# Substitutions in a nanobody against a Bacillota protein

The target is the large polyvalent protein associated domain-containing protein from Bacillota.

Target sequence: MKSTIVQSNSFEANRFKTISDFKDCMRWHGEVEFEWNGKNYSITHPDKISISEANKQETEKLCSTADEALEYKVGDDRLRDVITQVTVWSRTI

Starting nanobody, numbered sequentially: QVQLVESGGGSVQAGGSLRLSCAASGSIDSNYYYGWYRQAPGKQRELVAAINPNGDTLYADFVKGRFTISRDNAKNTVYLQMNSLKPEDTAVYYCKAFGLDEDTGRFIDSYWGQGTQVTVSS

Co-folded model of the target and the binder:
């Protein structure tokens, strides 16, 4: 079976349009590279949801649920409050 | 080593236009993403416009059609054409460039310019 990740080059196609879209992405272990206010963030799924500033392991938070990940602070903002506005550069799902 | 150099900033009266340039030097790939950001004193740096390797663009809501991002891959240069400038557009404007790994989609490199001042007087 051919495994194909369909990556869109469109910013709108990559954007999380709702919090539910983000939770679905986490449910399927989607990996996300996004930015908010000039800072880059990475989401991966080693065992739990890992969220951190990109390439800054010391900022990592391991979250058991998408709701917990949505409380991560991106600068002065909770991810939950800005998740539909962040610039998503890459996502696997 | 990649360096980004912004130019084209300056002072202009409201309603005026400026064109910013961001020239990349060093080993930068045509597959890089570019963004223009701005930061006014006491405020957070905010995205103004972004362009991906395929030329797709994204604009912040406050742009409202006044600015246009473009790229010239042959020159490794990205531009921001700013029209109908307002005093609230006064800020230091920064260029950002970064790559994504084609296999994993993860950030590999990220570079910032040193900024160029834009001042719009009423």
């Amino acid at each position: 079976m051919k495994s194909t990740i369909v990556q869109s080059n469109s910013f709108e196609a990559n954007r999380f349009k709702t919090i539910s879209d983000f939770k679905d992405c986490m449910r399927w272990h989607g990996e996300v590279e996004f930015e908010w206010n000039g800072k880059n963030y990475s989401i991966t799924h080693p065992d739990k949801i890992s969220i951190s500033e990109a390439n800054k392991q010391e900022t990592e938070k391991l979250c058991s649920t998408a709701d917990e990940a949505l409380e991560y602070k991106v600068g002065d903002d909770r991810l939950r409050d800005v998740i539909t506005q962040v610039t998503v550069w890459s996502r696997t799902i | 080593q990649v360096q980004l150099v912004e130019s084209g900033g300056g002072s202009v009266q409201a309603g005026g236009s400026l064109r910013l340039s961001c020239a990349a030097s060093g080993s930068i790939d045509s597959n890089y993403y570019y963004g223009w950001y701005r930061q006014a004193p006491g405020k957070q740096r905010e995205l103004v416009a972004a362009i991906n390797p395929n030329g797709d663009t994204l604009y912040a809501d406050f742009v409202k059609g006044r600015f246009t991002i473009s790229r010239d891959n042959a020159k490794n240069t990205v531009y921001l054409q700013m029209n109908s400038l307002k005093p609230e557009d006064t800020a230091v404007y920064y260029c950002k460039a970064f790559g994504l790994d084609e296999d994993t989609g993860r950030f590999i490199d990220s570079y910032w310019g040193q900024g160029t001042q834009v001042t719009v007087s009423s």

Every structure and binding outcome here comes from computation rather than experiment.

Step 1. What do T57K and F107K do to the starting design? Prediction: It ranks far worse, with no reliable placement on the target. In CDR3, F107 originally lies against target E33, N40, A54 and W89, while T57 in CDR2 only grazes target F11. Putting a charge in place of that well-packed ring is the likelier problem.

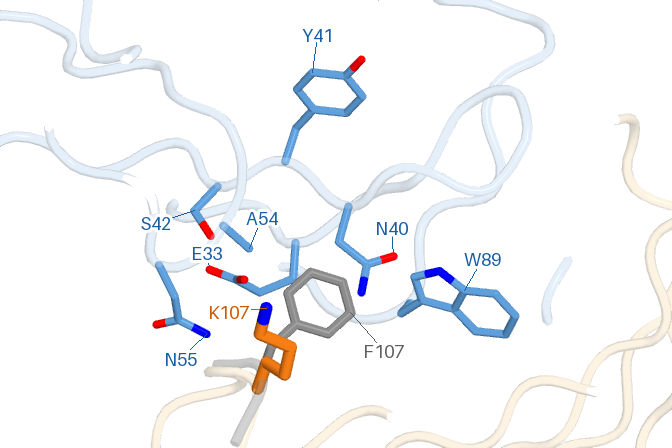
F107K laid onto the earlier pose (old side chain gray, new orange), with target residues including E33, N40 and W89 in blue. Each close-up shows one of several predicted models, with close polar atoms joined by dashes; the text follows the consensus of the predictions, so the two can differ.

Step 2. How do A50F and F107Y fare? Prediction: This variant also ranks far lower and has no dependable pose. A50 in CDR2 nestles against target F11 and W89, where phenylalanine may not fit, though the added hydroxyl at 107 could contribute.

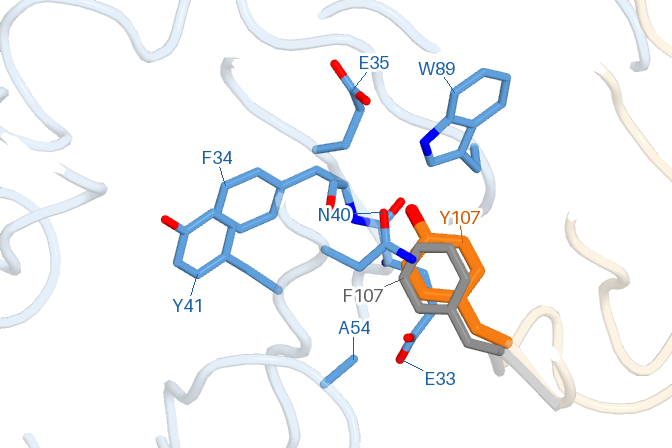
F107Y laid onto the earlier pose, near target E33, N40 and W89.

Step 3. What about N52S with F107L? Prediction: The design ranks better and becomes the baseline. S52 gives up a hydrogen bond to target N9's backbone but stays against F11. L107 still meets target E33 and N40, leaves A54 and W89, and moves its backbone hydrogen bond from E33 to N55. Binder Y33 now reaches target F11, and binder D56 bonds to target S10's backbone, suggesting that smaller side chains let the loops resettle.

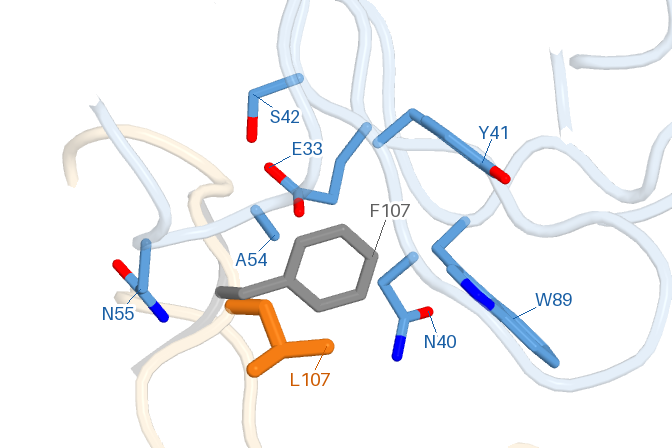
F107L among target E33, N40, N55 and W89.

Step 4. What follows from N54D and E102R? Prediction: The variant ranks worse than the baseline. Neither position, in CDR2 and CDR3 respectively, holds a steady target contact before or after, so contacts do not explain the drop.

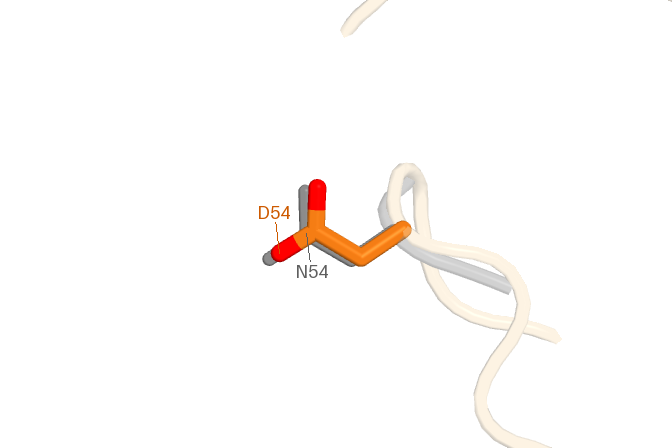
N54D, with no target residue near enough to draw.

Step 5. How do T57S and L58I in CDR2 compare? Prediction: They give a far poorer predicted binder. Position 57 loses its backbone hydrogen bond to target N9, and I58 keeps target F11 but leaves T87. Binder D56 loses contacts too, and binder R106 its salt bridge to target E33. Leucine's shape may span F11 and T87 better, although neither substitution is tested alone.

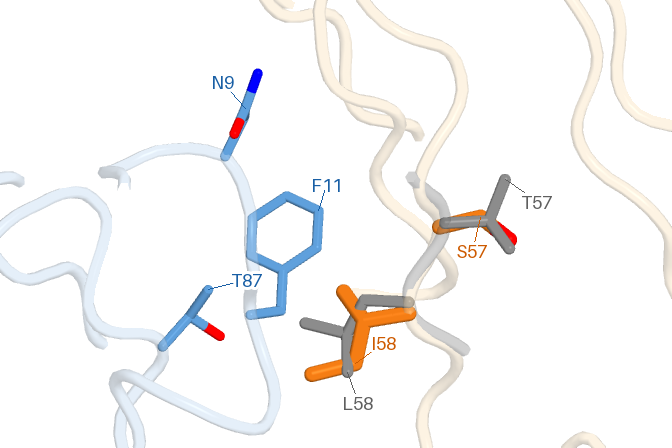
L58I and T57S beside target N9, F11 and T87.

Step 6. What happens with L58K and S110Y? Prediction: The pair ranks far lower. K58 retains leucine's contacts with target F11 and T87 and adds a hydrogen bond to T87, yet binder L47 and D56 lose contacts. Position 110 in CDR3 has no lasting contact either way. A charge beside the F11 ring may be unfavorable.

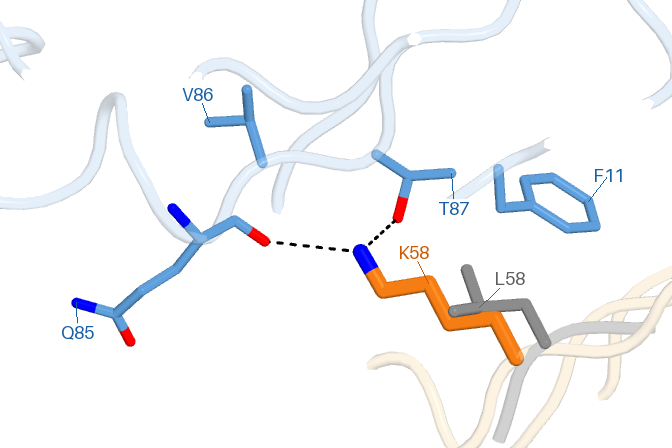
L58K near target F11 and T87.

Step 7. Where do F98W and L100I in CDR3 leave the design? Prediction: It ranks far worse. Both original residues rest on target W89. The variant binds in a different pose, with W98 at target R27, W28 and H29, and I100 at R27. The larger ring or altered branching may fit poorly around W89.

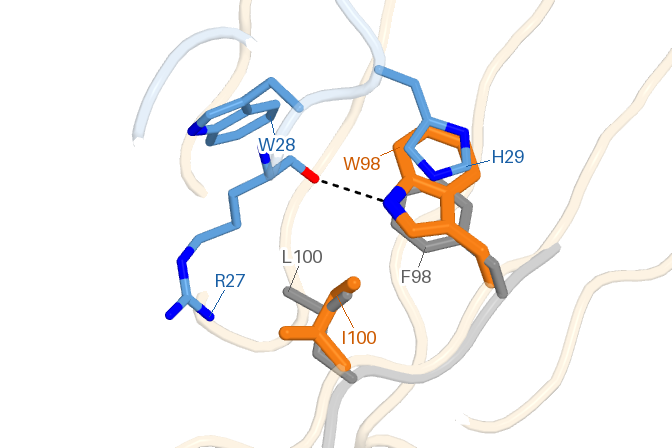
F98W and L100I by target R27, W28 and H29, with the old binder laid onto the new pose.

Step 8. What do F98L and L107M bring? Prediction: This is a better predicted binder, and both substitutions join the baseline. L98 stays on target W89 with less bulk. M107 lies against target N40 and A54, giving up E33 and N55. Binder D56, K96 and S110 gain hydrogen bonds to target F11, G38 and N40 respectively, which may outweigh a few contacts lost elsewhere.

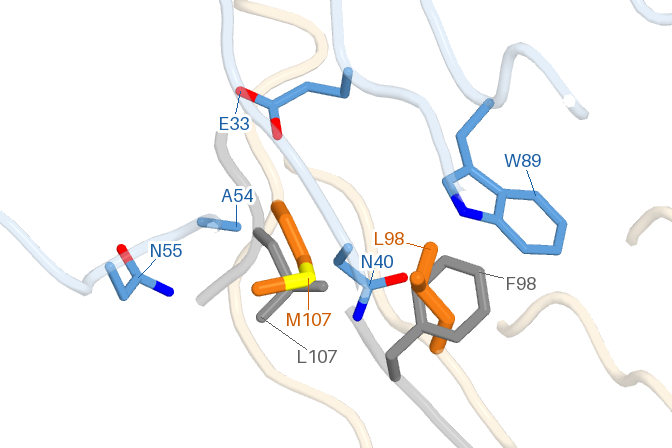
L107M and F98L with target N40, A54 and W89.

Step 9. How does L98F fare alongside D103E? Prediction: The result ranks far lower. F98 touches target W89 as leucine does, while 103 in CDR3 remains without a steady partner. Some earlier contacts return, but binder Y37 leaves target G38, and binder A50 and D56 lose interactions with target F11. This points toward leucine as the better fit at 98.

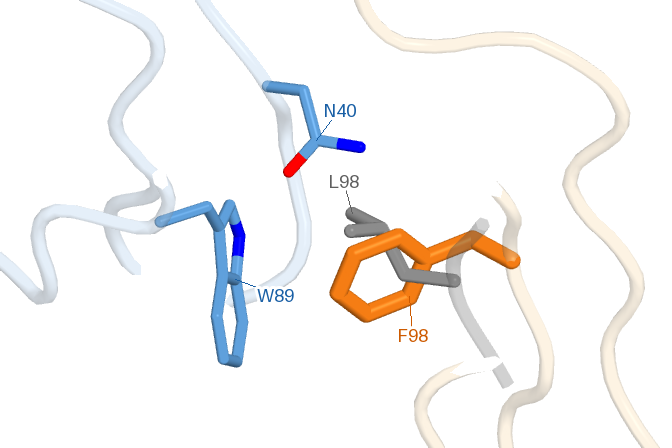
L98F next to target N40 and W89.

Step 10. What is the effect of K96I and T104V? Prediction: A far poorer predicted binder results. K96 in CDR3 forms a salt bridge with target E35 and hydrogen bonds to G38 and N40, none of which isoleucine's side chain can supply. Position 104 goes from no steady contact to brushing target E31 and T92. Losing the lysine probably dominates.

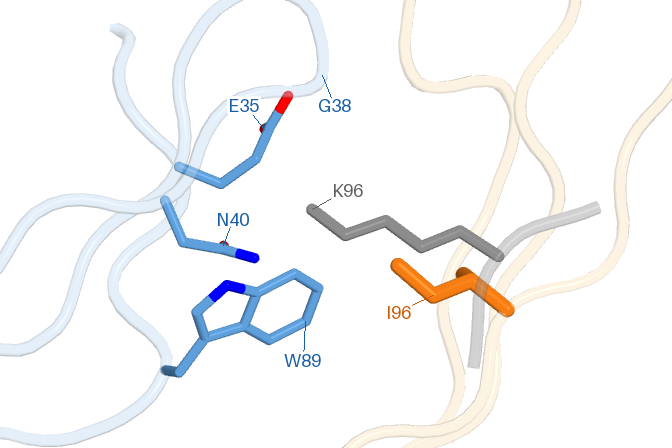
K96I near target E35, G38 and N40.

Step 11. What comes of S52A and S110G? Prediction: Together they rank lower. A52 keeps serine's contact with target F11, but G110 loses the hydrogen bond to target N40. That loss, or glycine's flexibility, may outweigh a new backbone bond from binder M107 to target E33.

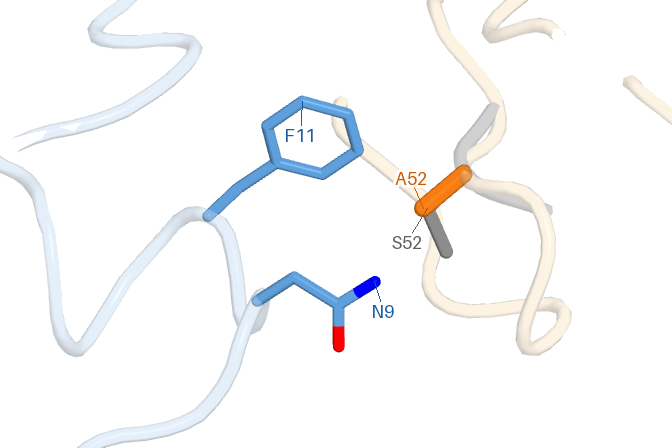
S52A beside target N9 and F11.

Step 12. How does the design respond to Y33W and R106L? Prediction: It ranks far worse, and its pose becomes uncertain. In the baseline, Y33 in CDR1 sits against target F11 and W89, and R106 in CDR3 pairs with target E31. Crowding the aromatic patch or removing the salt bridge could each be responsible.

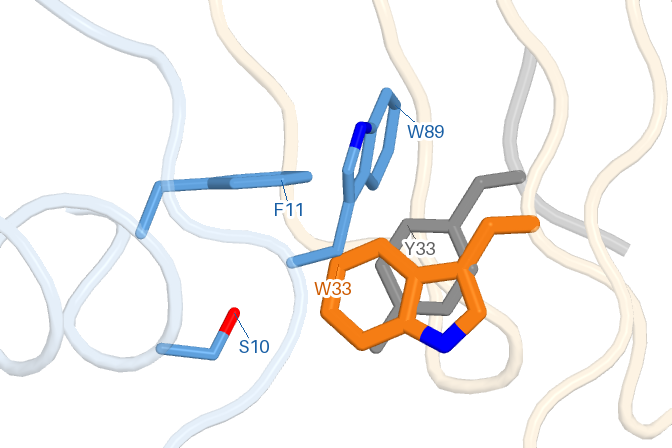
Y33W with target S10, F11 and W89.

Step 13. What about S52G with S110T? Prediction: This combination ranks worse. Without a side chain, position 52 only skims target F11, whereas T110 preserves the hydrogen bond to target N40. Thinner packing on F11 is a plausible cause.

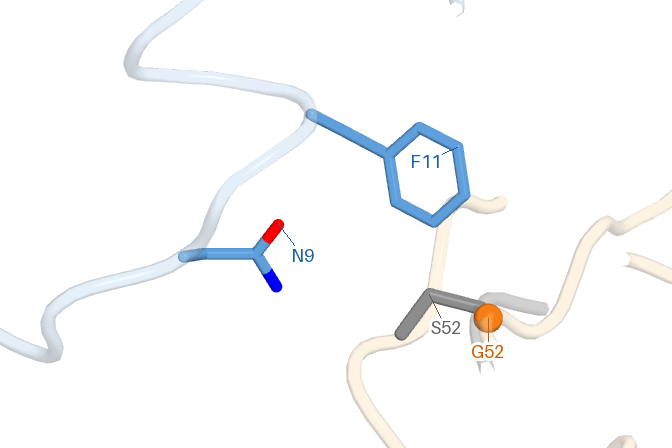
S52G near target N9 and F11.

Step 14. Where do D56Y and S110Q place? Prediction: They rank far below the baseline. D56 in CDR2 touches target N9 and F11 and bonds to F11's backbone; tyrosine instead lies on target S8 and S10. Q110 still bonds to target N40, though binder K96 loses its bond to target G38. The short aspartate appears better suited to this backbone.

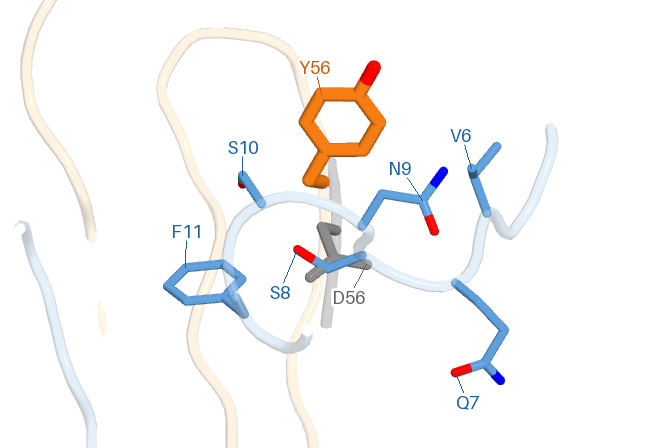
D56Y along target S8, N9, S10 and F11.

Step 15. What do L98E and M107Y do? Prediction: The design is a poorer predicted binder. E98 stays on target W89 and adds hydrogen bonds to it and N40, but brings its negative charge close to target E35. Y107 extends methionine's contacts to target E33 and N55, while binder S110 loses its bond to N40. Repulsion may outweigh the gains.

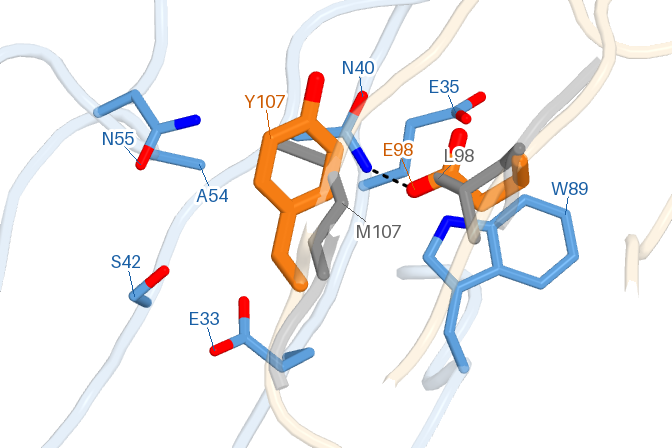
M107Y and L98E among target E33, E35, N40 and W89.

Step 16. How do N54D and S110E fare? Prediction: The variant ranks higher, and both substitutions are kept. Where N54 only grazes target N9, D54 packs and hydrogen bonds with it. E110 maintains the bond to target N40. Binder R106 and M107 gain hydrogen bonds to target V32 and E33 respectively, while binder K96 loses its bond to target G38. N54D also appears in the lower-ranked step 4, so any benefit may depend on the surrounding sequence.

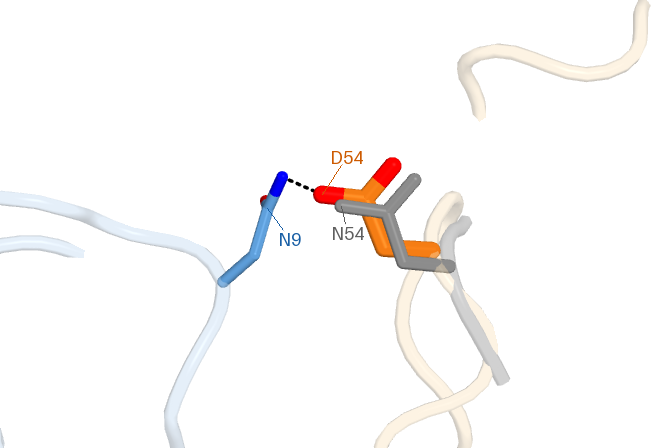
N54D beside target N9.

The best design comes from step 16 and carries N52S, N54D, F98L, F107M and S110E. It ranks far better than the start, with a confidently predicted interface.

Final sequence: QVQLVESGGGSVQAGGSLRLSCAASGSIDSNYYYGWYRQAPGKQRELVAAISPDGDTLYADFVKGRFTISRDNAKNTVYLQMNSLKPEDTAVYYCKALGLDEDTGRMIDEYWGQGTQVTVSS

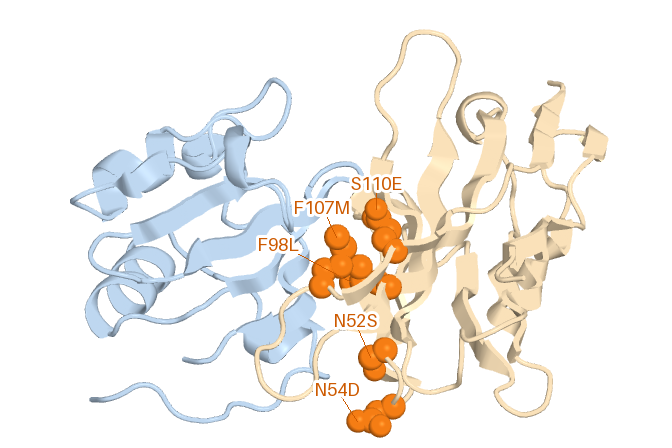
The final complex, target pale blue and binder pale orange, with side chains that differ from the start as orange spheres.

The predictions favor a binder that covers target F11 and W89 with closely fitting side chains: Y33, small A50 and S52, and leucines at 58, 98 and 100. Around this patch they favor positive charges, with binder K96 meeting target E35 and binder R106 meeting target E31 and E33. Binder aspartates at 54 and 56 suit target N9 and the F11 backbone, a flexible methionine at 107 suits target N40 and A54, and glutamate at 110 offers N40 a hydrogen bond. Framework Y37, Q44 and W112 complete the interface around target E35, N37 and G38.

Because the substitutions come in pairs, individual cautions are inferences. The predictions lean against extra bulk at binder 33, 50, 56 and 98, glycine at 52 or 110, lysine at 58 or 107, an acid at 98, and removing the positive charge at 96 or 106.